Interviewer: The target is cytokinin riboside 5'-monophosphate phosphoribohydrolase.

Target sequence: MKLCVFCSASEKIDQKFKDIADETGRIMAKNNIGLVFGGGKLSMMGAVASSVTANGGHATGYIPGHLNESEGGHSDIEDIHIVDTMHTRKMHMAENSDGFLVLPGGFGSMDEFFEIMTWKQLGIHHKPIIIMNAHGYWEPLLKLMDHIIAHNFARPEHKNIFDVIQTPDELMKMLSKHERFKNI

Starting binder: MFKDMTDEELREFAAELFRRIKASGAKPGEFKDIVRELREEAKKAGKESELFKYLVYQIQKDPNLLSDLL

This is the structural model for those sequences.
Amino acid sequence: MKLCVFCSASEKIDQKFKDIADETGRIMAKNNIGLVFGGGKLSMMGAVASSVTANGGHATGYIPGHLNESEGGHSDIEDIHIVDTMHTRKMHMAENSDGFLVLPGGFGSMDEFFEIMTWKQLGIHHKPIIIMNAHGYWEPLLKLMDHIIAHNFARPEHKNIFDVIQTPDELMKMLSKHERFKNI
Amino acid sequence: MFKDMTDEELREFAAELFRRIKASGAKPGEFKDIVRELREEAKKAGKESELFKYLVYQIQKDPNLLSDLL
């Protein structure tokens, strides 16, 4: 079983968010959940991958060639794939994952979340989508989605497309509620 | 339906599906029902991953298609 993790590569974030990435990676490795990630070495993205591998798990990265050249791919991760575009990066990450976990992050993480969400809304996949609202970080996003529904730009059942957890400790219990992960 | 398809035939199937839906003016929800049945058939044929890939490719290729179907 593999989990695609969307998170920040920004370096100037509060350490508490990098700690969330580290703990998430440890829990995934402990429970034999492989990581699919963006292939970068910076910040939360690097931290989750390093945490998975340091705890005996497997990480698979997908990084566009220009980002690999400019930022450096995670050379300590042997399973890194160079892809042509951001579109192919996201497609391969989704194709090779059994579910999605959205850690605290910036606009790139929001782009990734909404794309996976709209694919699920269209029925393209039925994979779990989990938002990690660590330290309340995503609370404004959750309120925005409630606002969109309240104004009839989306239907109330669209809240069922994703699940929300507050801490890494809740991850395995949440995953076990989904058919793909029942035997974990 | 999908069992004997080559990879190229499946790619062309996805492209033709989107052309027909765009031409017909499929209503909200009709696309989801079509895709659900196609995914079930593809799963039975061991082609679910390939179908996913080519459906995503069609959406990424034509961003206006996403707004028309949502």

Designer: Every structure and binding outcome here is computed, not measured.

Interviewer: What does V35→A + R39→V + V56→Y do to the binder?

Designer: Predicted affinity is lower. Helix 2 loses bulk at 35 and a positive charge at 39, while helix 3 gains an aromatic ring. Neither version has a reliable placement on the target, so contacts can't explain the drop. The starting binder remains our template, the design each round builds on.

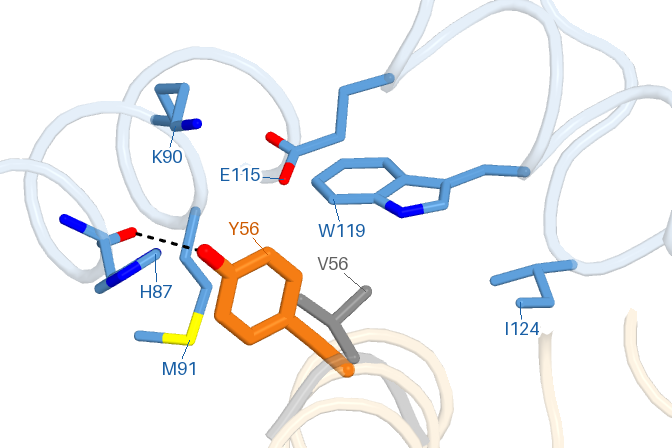
Binder V56→Y near target M91, E115 and W119, with the old side chain gray, the new one orange and target residues blue. In every panel, a dashed line is a polar contact in that particular model; the text goes by what most predictions agree on, which may be fewer bonds.

Interviewer: And R39→F + S49→N + F52→T?

Designer: That is predicted to weaken binding. Helix 2 trades a charge for a ring, and helix 3 gains an amide and swaps a ring for a small polar group. The pose stays uncertain, as does the cause.

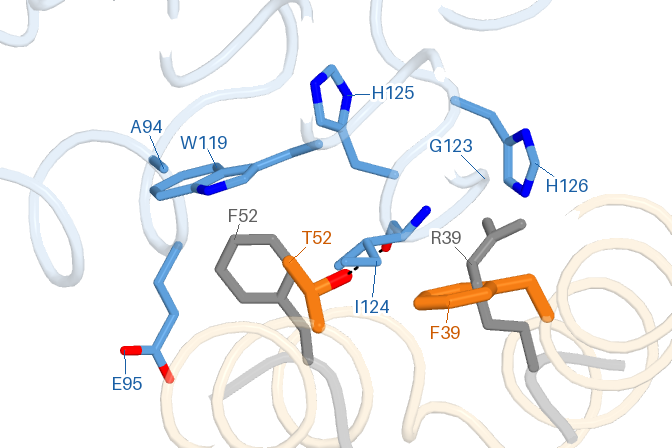
Binder F52→T + R39→F, with target A94, I124, H125 and H126.

Interviewer: What about K53→Y + L55→M + Q60→S, all in helix 3?

Designer: Predicted affinity falls. The mutations remove a positive charge, make a hydrophobic side chain more flexible and shorten a polar one, with no dependable pose to show which matters.

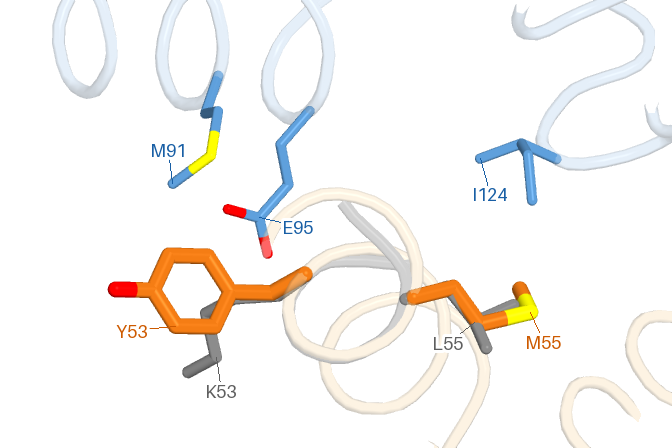
Binder K53→Y + L55→M, with target M91, E95 and I124.

Interviewer: How does I59→T + Q60→N + L66→E fare?

Designer: It is predicted to bind more weakly. Hydrophobic residues in helices 3 and 4 turn polar or charged, and the amide at 60 shortens. That might cost packing, but the binder's position is unresolved.

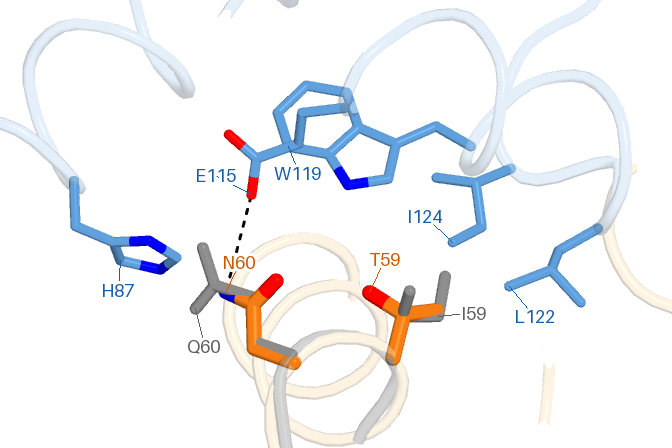
Binder Q60→N + I59→T near target H87, E115 and W119, with the old binder laid onto the new pose.

Interviewer: And K53→E + Q60→E?

Designer: Predicted affinity is lower here too. Helix 3 becomes more negative, though without a trustworthy pose I can't blame any particular repulsion.

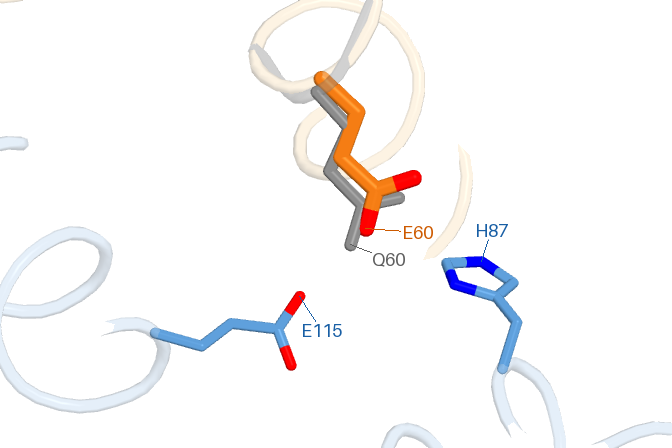
Binder Q60→E near target H87 and E115, with the old binder superimposed on the new pose.

Interviewer: What comes of R39→E + Q60→V?

Designer: Weaker predicted binding. The charge at binder position 39 reverses and the side chain at 60 can no longer hydrogen bond. There is no settled interface to interpret, and the template is unchanged.

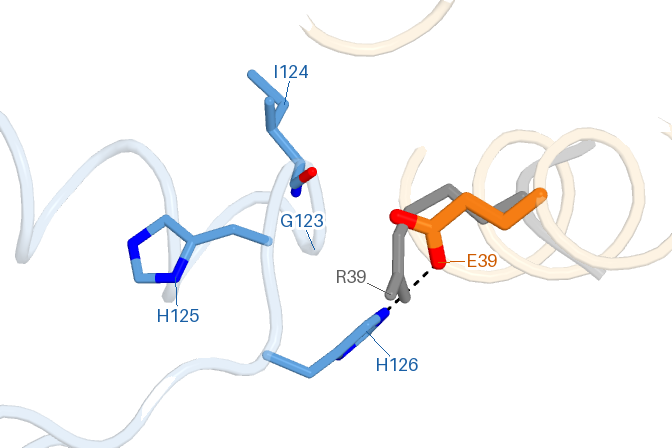
Binder R39→E, with target G123, I124, H125 and H126.

Interviewer: What happens with K32→Y + V35→M + K43→E, in helix 2?

Designer: Predicted affinity is higher, and the binder now takes a well-defined pose. Its Y32 rests against target L122 and G123, and its M35 against target G123 and I124, where a helix runs into a loop. A broad ring and a longer hydrophobic chain plausibly suit this nonpolar patch, since glycine leaves room to approach the backbone. Binder E43 has no consistent partner. No mutation can be credited alone, and all three enter the template.

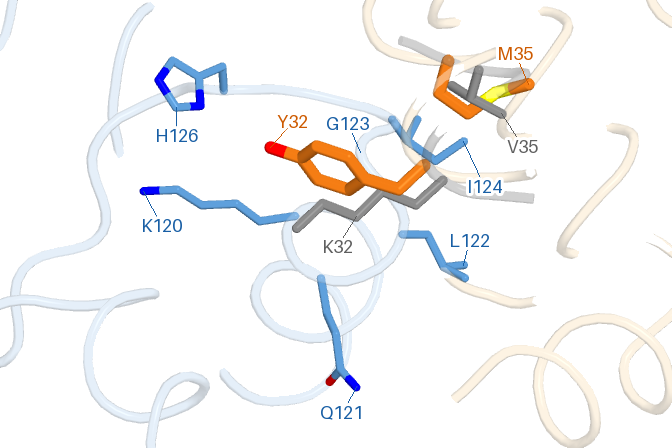
Binder K32→Y + V35→M, with target L122, G123 and I124.

Interviewer: On that template, what does A26→V + R39→W + D68→Q do?

Designer: It is predicted to strengthen binding. Binder R39 lies against target H125 and H126 and hydrogen bonds to the backbone of G123. Tryptophan gives up that bond but keeps the histidines and reaches target K127, so its large flat ring may cover this loop better. Binder V26, in a loop, and Q68, in helix 4, make no lasting contact, like the residues they replace.

Elsewhere, binder Y32 and R36 now meet target H126, and binder E43 forms a salt bridge with target R180. Binder Q60 loses target H87, and binder L66 loses its packing against target L122. W39 is the likeliest contributor, though it isn't isolated. All three mutations carry forward.

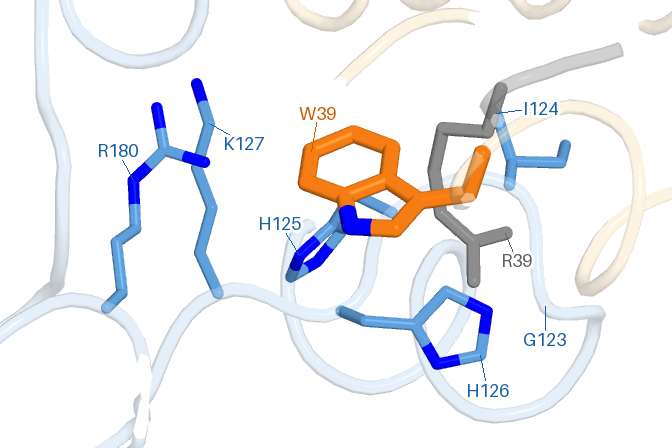
Binder R39→W, with target G123, H125, H126 and K127.

Interviewer: How about F31→H + Y32→W + L70→M?

Designer: Predicted affinity is far lower, and the pose becomes unreliable. In the template, helix 2 sets F31 against target L122 and I124, and Y32 against target Q121, L122, G123 and H126. L70, in the binder's tail, meets target T118 and L122. All three mutations therefore alter the surroundings of target L122. Histidine may be too polar there, or tryptophan too large. None is kept.

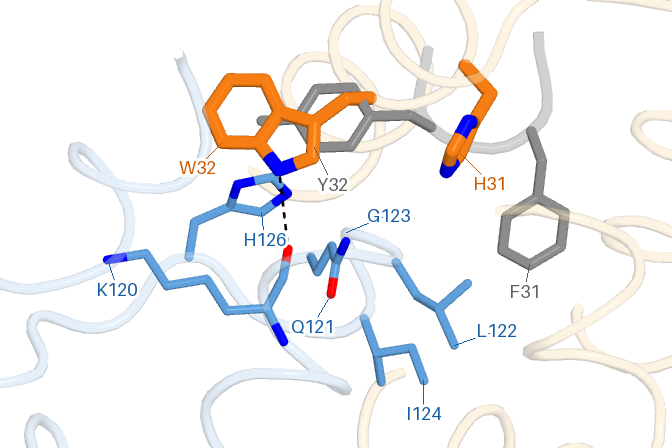
Binder Y32→W + F31→H, with target Q121, L122, I124 and H126.

Interviewer: What does the round with D7→E + F52→M give?

Designer: Higher predicted affinity. From helix 3, binder F52 touches target A94, E95, W119, I124 and H125, whereas methionine keeps only A94, I124 and H125. In helix 1, binder D7 has no stable contact, and E7 brings its negative charge near target E95, which would normally be unfavorable. The contacts don't explain the gain, although flexible methionine might fit more comfortably than a rigid ring. Both mutations join the template.

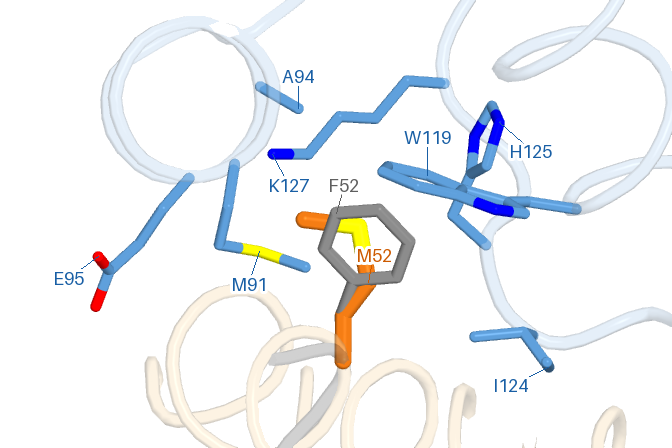
Binder F52→M, with target A94, E95, W119, I124 and H125.

Interviewer: And F31→I + L66→A + L70→R?

Designer: That is predicted to weaken binding sharply. Binder F31 sits against target L122, and binder L70 against target T118 and L122, but their replacements only graze those residues. Binder position 66 is marginal either way. Target I124 gains binder I59 but loses M35, and the hydrogen bond from binder Q60 to target E115 disappears. The likely problem is poorer hydrophobic cover for target L122, with a smaller side chain at 31 and a charged one at 70. The template stands.

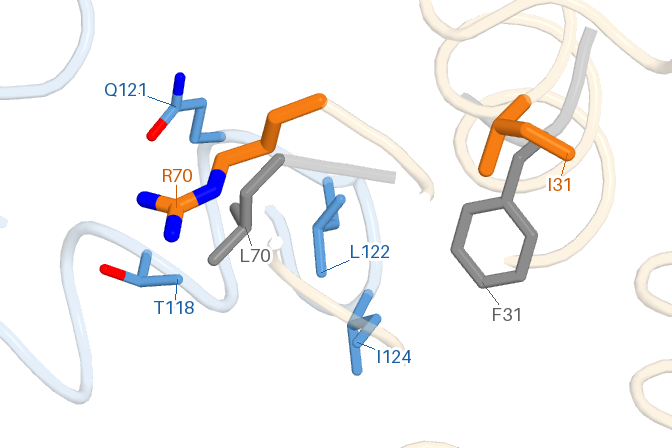
Binder L70→R + F31→I, with target T118, L122 and I124.

Interviewer: What about M35→F + W39→F?

Designer: Predicted affinity is much lower. Binder F35 keeps methionine's contacts with target G123 and I124 and adds L122, but binder F31 loses its hold on that leucine, perhaps crowded out. The smaller ring of binder F39 retains target H125 and H126 but not K127. Binder Q60 also loses its bond to target E115. Either mutation could be responsible, and both are dropped.

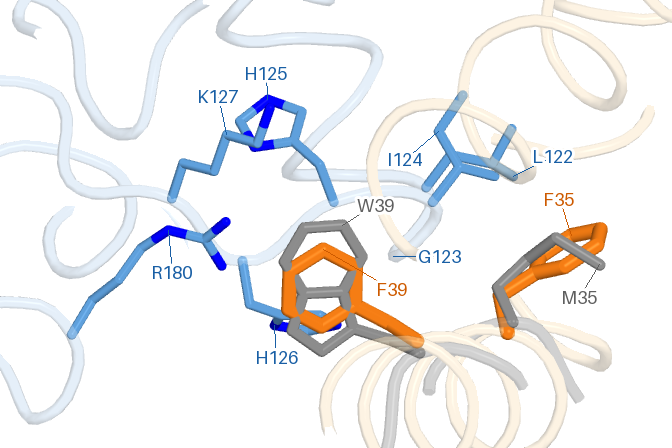
Binder W39→F + M35→F, with target L122, I124, H125, H126 and K127.

Interviewer: How does S49→N + V56→W, in helix 3, turn out?

Designer: It is predicted to weaken binding. Like serine, binder N49 touches target E95 and hydrogen bonds to K127, and it adds a bond to the E95 backbone. Binder W56 keeps valine's contacts with target M91 and W119, reaches H87 and hydrogen bonds to E115. However, binder Q60 loses its own bond to E115, and binder M35 and L55 come off target I124 as I59 moves onto it. I infer that the local gains disturb the wider fit. The template stays.

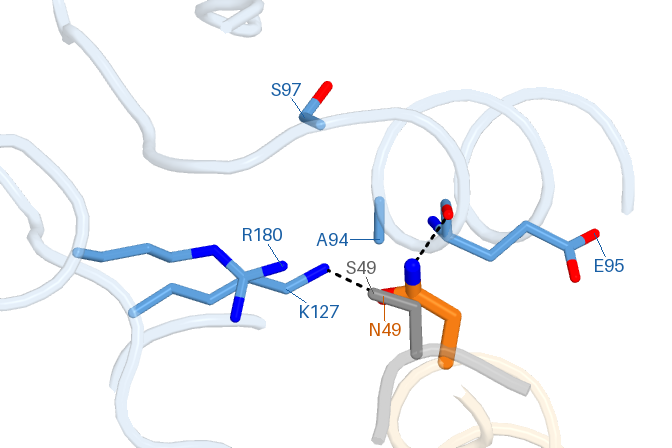
Binder S49→N, with target A94, E95 and K127.

Interviewer: And S49→T + V56→P, at the same positions?

Designer: Predicted affinity drops steeply, and no credible pose remains. Proline lacks the backbone hydrogen a helix needs, so it may distort helix 3 just where binder V56 meets target M91 and W119. Threonine adds a branch where binder S49 meets target E95 and K127, and could contribute too. Neither is retained.

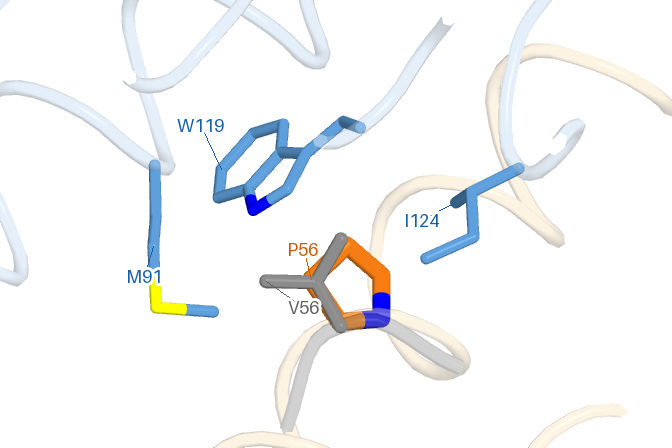
Binder V56→P, with target M91, W119 and I124.

Interviewer: What does M35→Y + W39→T + S49→A do?

Designer: It is predicted to weaken binding greatly, and the binder can no longer be placed with confidence. Tyrosine puts a bulky ring where binder M35 fits against target G123 and I124. Threonine is probably too small to span target H125 to K127 as W39 does, and alanine removes the hydroxyl with which binder S49 can bond to K127. Their effects can't be separated, and the template holds.

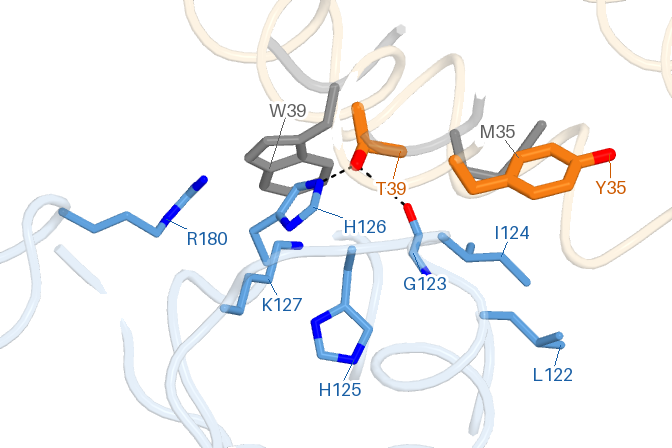
Binder W39→T + M35→Y, with target G123, I124, H125, H126 and K127.

Interviewer: Which design is best overall?

Designer: The template carrying D7→E + A26→V + K32→Y + V35→M + R39→W + K43→E + F52→M + D68→Q. Its predicted affinity is far higher than the starting binder's, and its interface is confidently modelled.

Its sequence: MFKDMTEEELREFAAELFRRIKASGVKPGEFYDIMRELWEEAEKAGKESELMKYLVYQIQKDPNLLSQLL

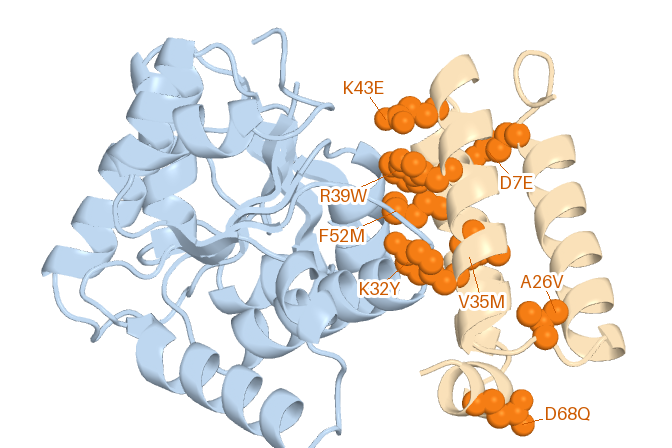
The whole final complex, with the target pale blue, the binder pale orange and side chains that differ from the start as orange spheres.

Interviewer: So what does this target want from a binder?

Designer: The predictions favor hydrophobic and aromatic cover over target L122 to K127. Binder helix 2 supplies it with rings at 31 and 32, a flexible methionine at 35 and a broad tryptophan at 39, helped by L70 in the tail. On helix 3, they favor moderately sized hydrophobic residues, M52, L55 and V56, against the target patch of M91, A94, W119 and I124. Polar contacts surround these: binder E43 and E48 with target R180, binder S49 with target K127, binder K53 with target E95, and binder Q60 with target E115.

The cautions are inferences, since the mutations come in groups. The predictions disfavor designs with rings at binder position 35, smaller residues at 31 or 39, arginine at 70, or a large ring or proline at 56. They favor preserving the fit of both helices over adding contacts at one spot.